Biochemist: The target is an 8-oxo-dGTP diphosphatase from Verrucomicrobiales: MLEVVCAVIVKDGRVLLCRRAAGSHLAGQWEFPGGKVEDGEGPEAALDREIREELGCRVEVGRPFVPVEHHYPEIAIRLRPYRCRLLDGAPEALEHEEIAWFAPGDLAEAGLAGADEGVAAQIGDLSRE

The starting nanobody, numbered sequentially along its chain, is: QVQLQESGGGLVQAGGSLRLSCAASGRTISNYNVGWFRQAPGKEREFVAAIDAWLGNTKYVDSVKGRFTISRDNSKNTVYLEMNSLKPEDTAVYYCGAEYNSHYTSSVFDNLKYWGQGTQVTVSS

Co-folded model of the target and the binder:
Amino acid sequence: MLEVVCAVIVKDGRVLLCRRAAGSHLAGQWEFPGGKVEDGEGPEAALDREIREELGCRVEVGRPFVPVEHHYPEIAIRLRPYRCRLLDGAPEALEHEEIAWFAPGDLAEAGLAGADEGVAAQIGDLSRE
Amino acid sequence: QVQLQESGGGLVQAGGSLRLSCAASGRTISNYNVGWFRQAPGKEREFVAAIDAWLGNTKYVDSVKGRFTISRDNSKNTVYLEMNSLKPEDTAVYYCGAEYNSHYTSSVFDNLKYWGQGTQVTVSS
Repeated sequence: MLEVVCAVIVKDGRVLLCRRAAGSHLAGQWEFPGGKVEDGEGPEAALDREIREELGCRVEVGRPFVPVEHHYPEIAIRLRPYRCRLLDGAPEALEHEEIAWFAPGDLAEAGLAGADEGVAAQIGDLSRE
Repeated sequence: QVQLQESGGGLVQAGGSLRLSCAASGRTISNYNVGWFRQAPGKEREFVAAIDAWLGNTKYVDSVKGRFTISRDNSKNTVYLEMNSLKPEDTAVYYCGAEYNSHYTSSVFDNLKYWGQGTQVTVSS
């Protein structure tokens, strides 16, 4: 089972999602930013690296959500979501087609799939945490 | 942005071997599907081999199966193409191309956005 992290980046009660680049297979699909944990890397370091690479900004890694285990046809992953806060820099879509801030109530309409559905299901009142 | 630089090309006699390198900078290569392509003068660029970001699954054009091996070394941020039993028809400029894939999907090489400048391979008879 591969270890994966994602960032639930919260600002003004909204979360940041990233839309995959154009292509017939996955065009328009939204996802949480993140990626694989590399060998010798802790989850906070992995998130910091992935967020710099994907968004060009820095985040403070906060408390984890419940890990989501998901079985794709060829692989099983354990996705560890973390609540994050922007430290500096404005996010930019460096690898994605688009980024956007979503209210929690809009996540169901974003078309999230796979493990990201399990992350979205955990996102409720972001002001309490 | 990921930046790609090929190296390892050169002149080799038929039956010989070369190893091409596709070194990545600016980004971690482990998040990219990477492919090797080649272009002979006056011809269209053609697929040679690919390796996906997540499982390391490989794919080859039939004409190189059993002779070429693609691999990835994440510690060196580099993808390799080991070319054995080279033939004159393998003569071409070899390019590496990459497509971002930090989130697991059933892999498809349909959005290769980043390309190196190429390395010449010449196989003499």

What is the site like?

Structural biologist: It is largely acidic. Target Glu50, Glu53 and Glu54 share a helical stretch with Arg49, while Glu31, Glu38 and Glu95 lie in loops. Leu2, Val4, Tyr72 and Ile75 offer nonpolar surface. All structures and binding effects here are computed estimates, which only experiments could confirm.

Biochemist: What does histidine 103 to glycine do in CDR3?

Structural biologist: It is predicted to diminish binding. The histidine rests against target Glu31 and hydrogen-bonds to Asp116. Glycine has no side chain to do either, and the variant has no reliable placement.

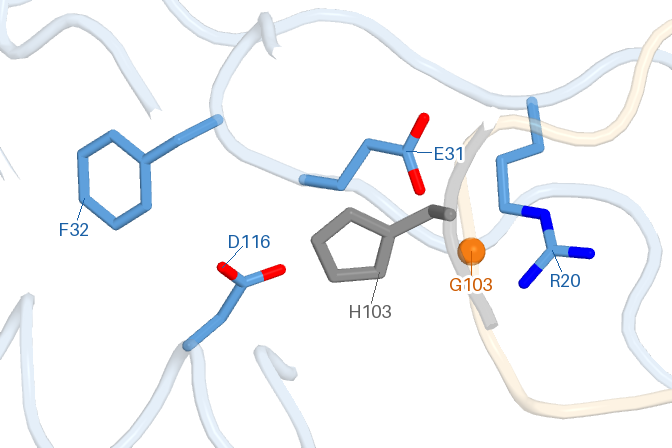
Histidine 103 to glycine near target Arg20, Glu31 and Asp116, with old side chains gray, new ones orange and target residues blue. Dashes in these pictures mark polar contacts in a single prediction; a bond that most other predictions lack is treated as absent in the text.

Biochemist: And tyrosine 100 to arginine, serine 107 to proline and lysine 113 to arginine?

Structural biologist: A predicted gain, making this the current lead. Tyr100 hydrogen-bonds to target Glu54, whereas arginine forms salt bridges with Glu50, Glu53 and Glu54, despite the nearby positive Arg49. Binder Arg113 newly engages target Glu95, and Pro107 grazes Gly23. Charge pairing plausibly helps, though this step cannot apportion credit.

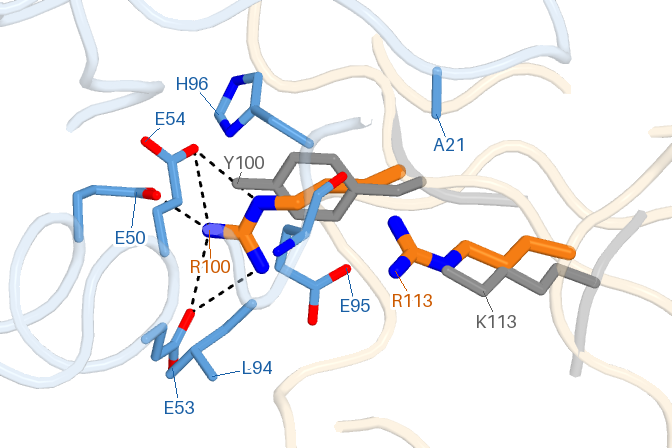
Tyrosine 100 to arginine and lysine 113 to arginine, with target Glu50, Glu53, Glu54 and Glu95.

Biochemist: Asparagine 101 to serine, proline 107 to leucine and tyrosine 114 to isoleucine?

Structural biologist: A large predicted loss, with no dependable pose. Isoleucine cannot make Tyr114's hydrogen bond to target Glu95. The other two positions touch the target only lightly, but could matter for CDR3's shape.

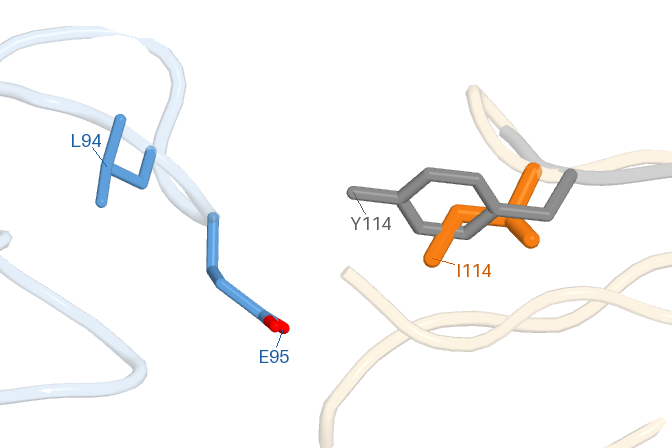
Tyrosine 114 to isoleucine beside target Leu94 and Glu95.

Biochemist: What about tyrosine 114 to arginine alone?

Structural biologist: That is predicted to bind worse. Arginine gains a salt bridge to target Glu95 and a hydrogen bond to Leu94's backbone, but both the tyrosine's packing and binder Arg113's packing on Glu95 disappear. A new charge pair apparently need not repay what it displaces.

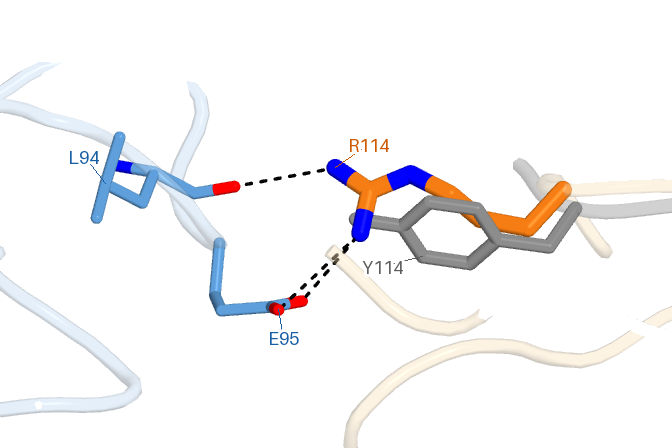
Tyrosine 114 to arginine beside target Leu94 and Glu95.

Biochemist: Arginine 27 to serine, alanine 53 to tryptophan and tryptophan 54 to phenylalanine?

Structural biologist: Together they are predicted to diminish binding sharply, leaving the pose uncertain. In CDR1, Arg27 contacts target Glu53 and pairs with Glu95. In CDR2, Trp54 covers target Leu2, Val4, Lys36 and Ile75. Lost charge, a smaller ring or new bulk at 53 could each be responsible.

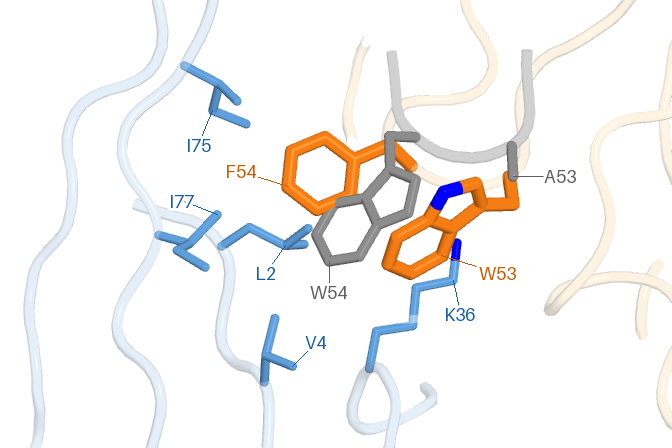
Alanine 53 to tryptophan and tryptophan 54 to phenylalanine, with target Leu2, Val4, Lys36 and Ile75.

Biochemist: Asparagine 31 to serine, leucine 55 to isoleucine and serine 106 to glycine?

Structural biologist: Predicted binding is essentially unchanged, so the current lead stays. Binder positions 31 and 106 lose hydrogen bonds to target Glu50 and His25 respectively, while Asn101 gains one to Arg20. Isoleucine preserves leucine's packing against target Glu74 and Ile75.

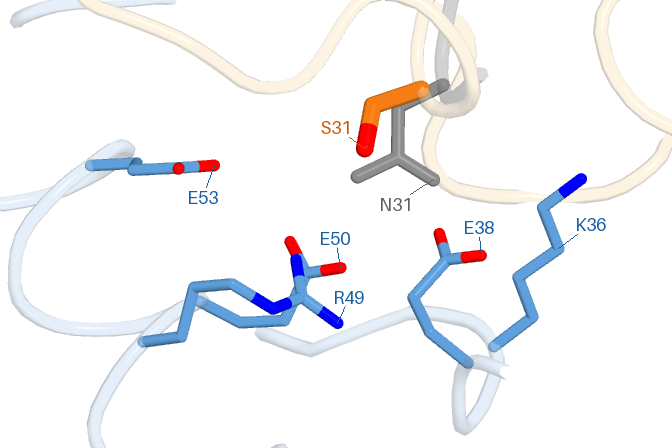
Asparagine 31 to serine near target Glu38, Arg49 and Glu50.

Biochemist: What if we revert arginine 100 to tyrosine?

Structural biologist: A predicted loss. Tyrosine hydrogen-bonds to target Glu50 and Glu54, but cannot replace the salt bridges. This isolates position 100 and suggests that the glutamate cluster prefers a positive charge to a neutral donor.

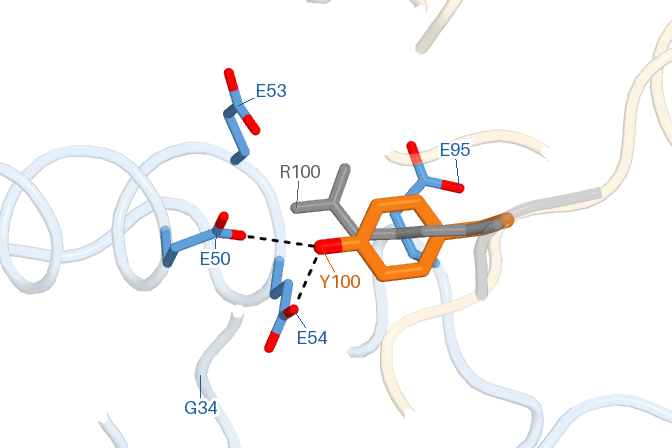
Arginine 100 to tyrosine among target Glu50, Glu53, Glu54 and Glu95.

Biochemist: Asparagine 31 to arginine, alanine 53 to lysine, glutamate 99 to leucine and tyrosine 114 to arginine?

Structural biologist: This set is predicted to boost binding and becomes the current lead. The pose shifts. Binder Arg31 trades a hydrogen bond to target Glu50 for salt bridges with Glu38 and Glu53. Lys53 keeps the backbone bond to target Lys36, Leu99 brushes Ala21, and Arg114 again pairs with Glu95. Added positive charge probably suits this acidic site, but no single mutation earns the credit, and Arg114 alone was unfavorable.

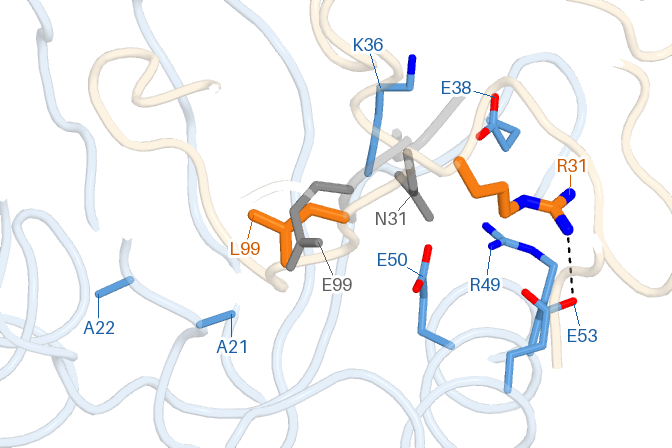
Asparagine 31 to arginine and glutamate 99 to leucine, with target Ala21, Glu38, Arg49 and Glu53.

Biochemist: And histidine 103 to glycine in this background?

Structural biologist: Now it is a predicted gain, and is carried forward. The histidine's hydrogen bonds to target Arg20, Glu31 and Asp116 go, and glycine only skims Arg20, while binder Trp54 gains packing on Ile75. The contacts hardly explain the reversal; perhaps the shifted pose changes what the loop needs.

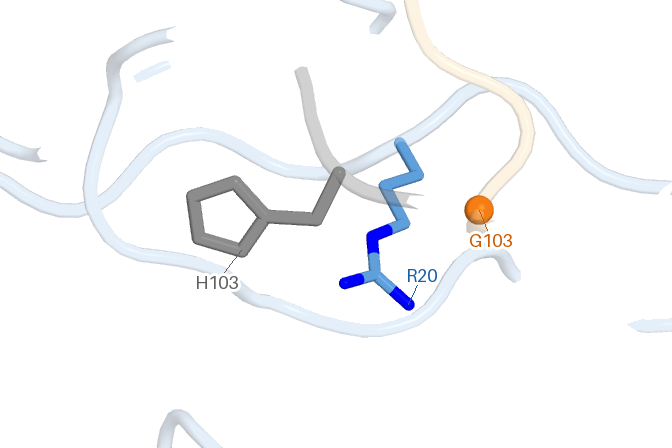
An overlay of histidine 103 to glycine beside target Arg20.

Biochemist: Arginine 100 to methionine, asparagine 101 to arginine and glycine 103 to glutamine?

Structural biologist: The variant is predicted to bind far worse, without a credible pose. Methionine cannot form Arg100's salt bridges, echoing the tyrosine result. Larger side chains at 101, by target Ala21 and His96, and at 103 may also crowd the loop.

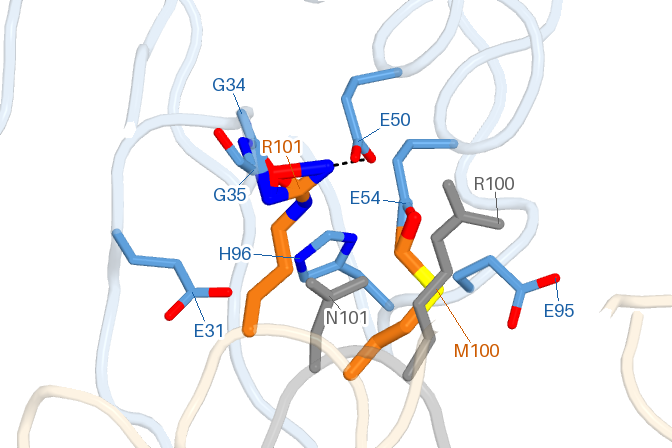
Arginine 100 to methionine and asparagine 101 to arginine, with target Glu31, Glu50, Glu54 and His96.

Biochemist: Arginine 31 to glycine, tyrosine 32 to isoleucine, tyrosine 104 to lysine and arginine 113 to serine?

Structural biologist: A steep predicted loss, with no trustworthy placement. The mutations remove the groups that bond to target Glu38, Glu53, Glu95 and Glu97, along with the ring lying against Tyr72, Ile75 and Ile77. Their effects cannot be separated.

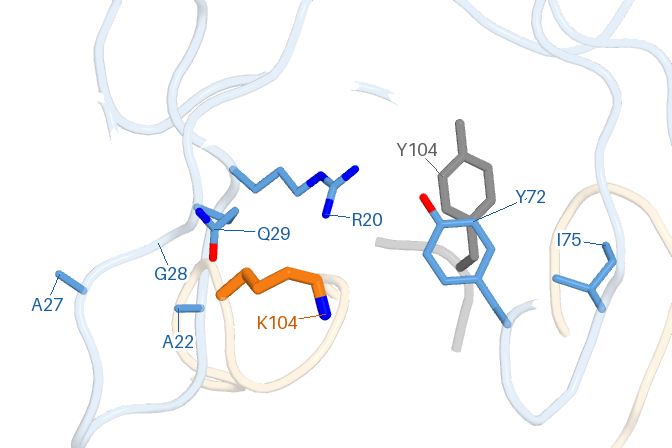
An overlay of tyrosine 104 to lysine near target Arg20, Tyr72 and Ile75.

Biochemist: Asparagine 111 to valine?

Structural biologist: It is predicted to diminish binding greatly, and the pose becomes unreliable. Asn111 only grazes target Ala22 and Gly23, so its contacts do not account for this.

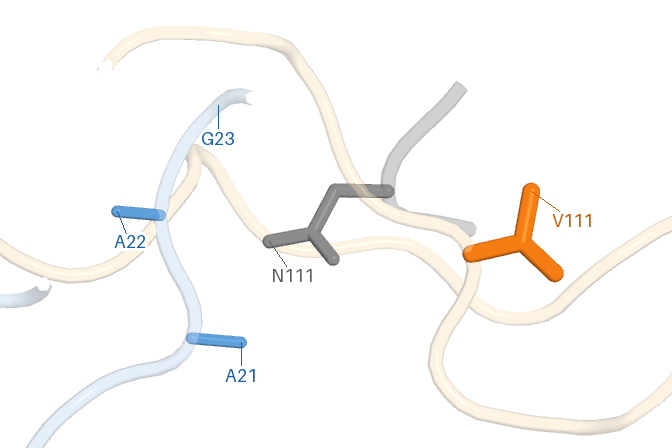
An overlay of asparagine 111 to valine beside target Ala21, Ala22 and Gly23.

Biochemist: Asparagine 33 to aspartate, in CDR1?

Structural biologist: A large predicted loss, again without a settled pose. Asn33 has no steady target contact. A negative charge might disturb the binder's loops or oppose the acidic site, but that is conjecture.

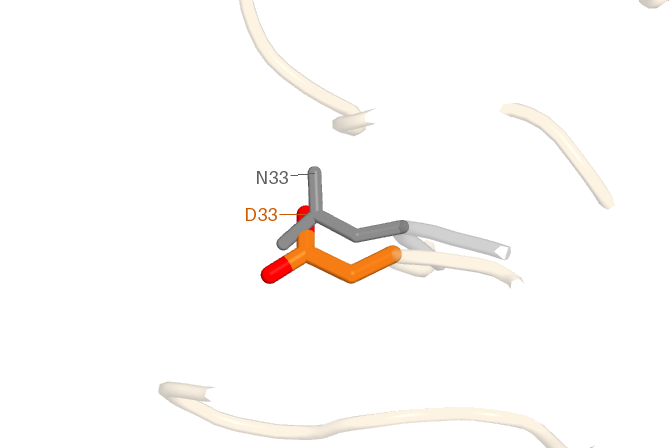
Asparagine 33 to aspartate, with no target residue close enough to draw.

Biochemist: Asparagine 101 to proline, tyrosine 104 to tryptophan and threonine 105 to asparagine?

Structural biologist: These are predicted to bind much worse, and no clear pose emerges. Proline restricts a backbone that hydrogen-bonds to target Ala21, and tryptophan may be too large for Tyr104's place against Tyr72 and Ile75. Binder Thr105 has only slight contact with Glu74.

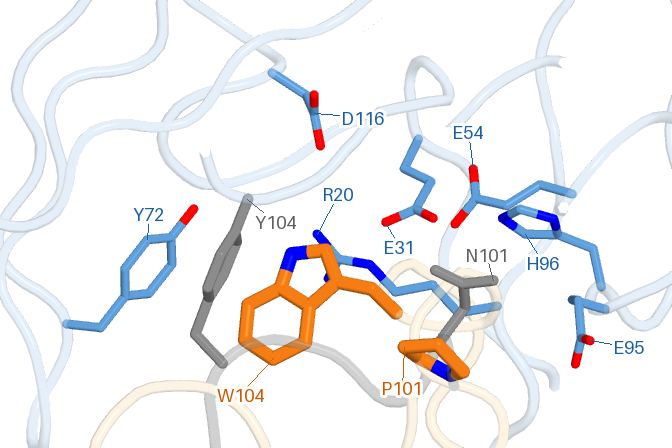
An overlay of asparagine 101 to proline and tyrosine 104 to tryptophan, with target Arg20, Tyr72 and His96.

Biochemist: Serine 106 to glycine by itself?

Structural biologist: That is predicted to boost binding, and joins the current lead. Serine only brushes target Glu74 and glycine makes no lasting contact, but binder Thr105 now packs against Arg20. Backbone freedom may let the neighbor settle, although the earlier combination containing Gly106 was neutral.

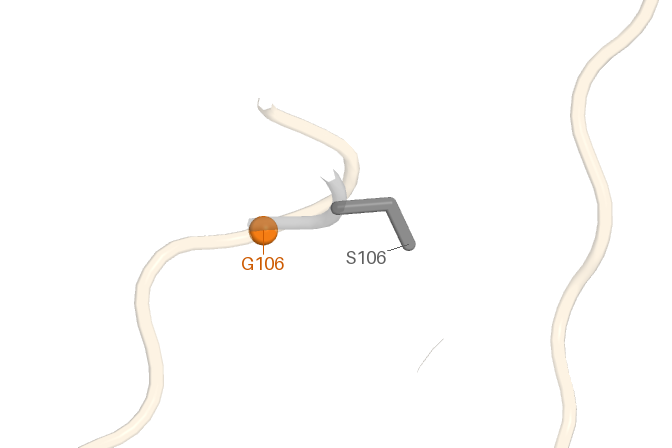
An overlay of serine 106 to glycine, with no target residue close enough to draw.

Biochemist: Asparagine 33 to aspartate, asparagine 57 to serine and asparagine 111 to valine?

Structural biologist: A heavy predicted loss, with the placement in doubt. Binder Asn57 skims target Glu74 and Asn111 rests on Ala22, which explains little. Asp33 and Val111 were each unfavorable alone.

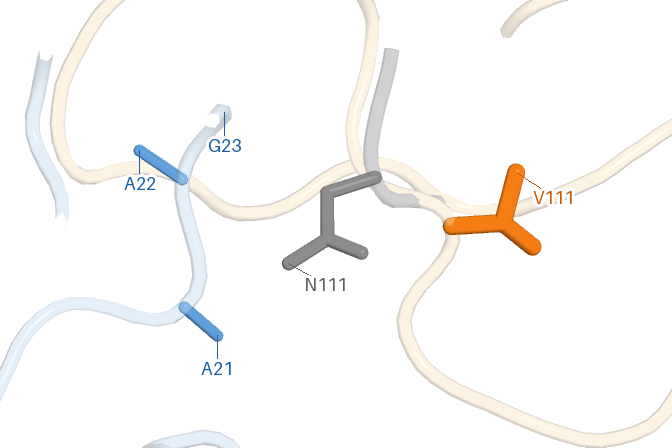
An overlay of asparagine 111 to valine near target Ala21, Ala22 and Gly23.

Biochemist: Leucine 55 to isoleucine, asparagine 111 to valine and leucine 112 to methionine?

Structural biologist: This combination is predicted to bind better and is kept. Binder Ile55 extends its packing from target Ile75 to Glu74, and Val111 from Ala22 to Ala21. Position 112 still makes no steady contact. Binder Tyr104 and Thr105 gain hydrogen bonds to target Tyr72 and Arg20. Valine seems suited to the alanines, yet its earlier losses suggest it depends on the surrounding sequence.

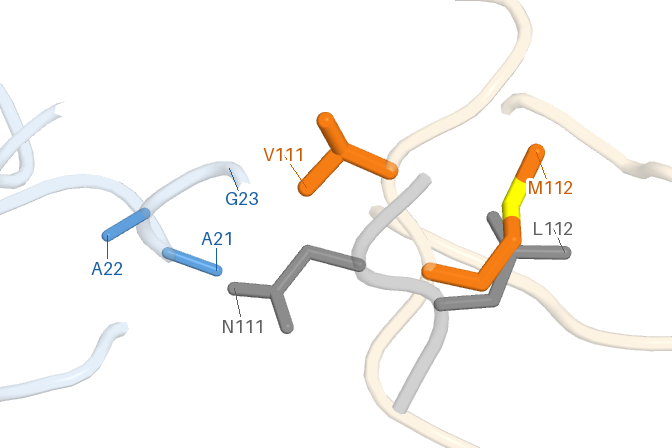
Asparagine 111 to valine and leucine 112 to methionine, with target Ala21, Ala22 and Gly23.

Biochemist: Which design is best overall?

Structural biologist: That last one, which has a confidently modelled interface and is predicted to bind far better than the start: QVQLQESGGGLVQAGGSLRLSCAASGRTISRYNVGWFRQAPGKEREFVAAIDKWIGNTKYVDSVKGRFTISRDNSKNTVYLEMNSLKPEDTAVYYCGALRNSGYTGPVFDVMRRWGQGTQVTVSS

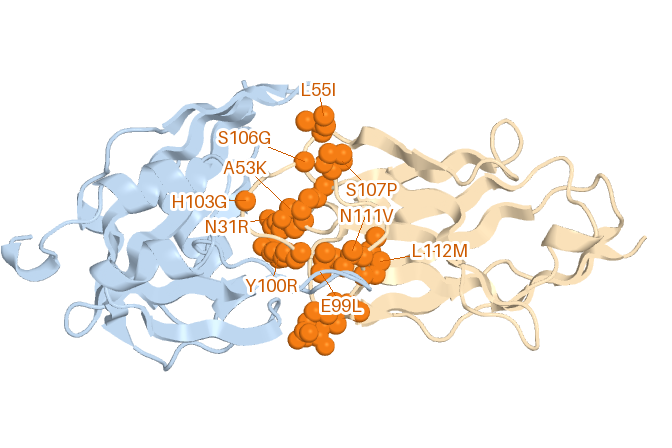
The final complex, with the target pale blue, the binder pale orange and side chains that differ from the start as orange spheres.

Biochemist: So what does this target want from a binder?

Structural biologist: The predictions favor positive charge facing its glutamates: most clearly Arg100 against target Glu50, Glu53 and Glu54, with Arg31 reaching Glu38 and Glu53, and Arg113 reaching Glu97. Binder Arg27 and Tyr32 add hydrogen bonds at Glu53 and Glu95, and small, polar Ser102 bonds to Glu31, Glu54 and His96.

The nonpolar surface is covered by aromatic and branched side chains: binder Trp54 on target Leu2 and Val4, and Ile55 and Tyr104 around Ile75. Glycine at 103 and 106 and valine at 111 are favored only in certain backgrounds.

The predictions argue against a neutral residue at 100 or aspartate at 33. Replacing Trp54, Asn101 or Tyr104 also looks risky, though those positions changed only alongside others.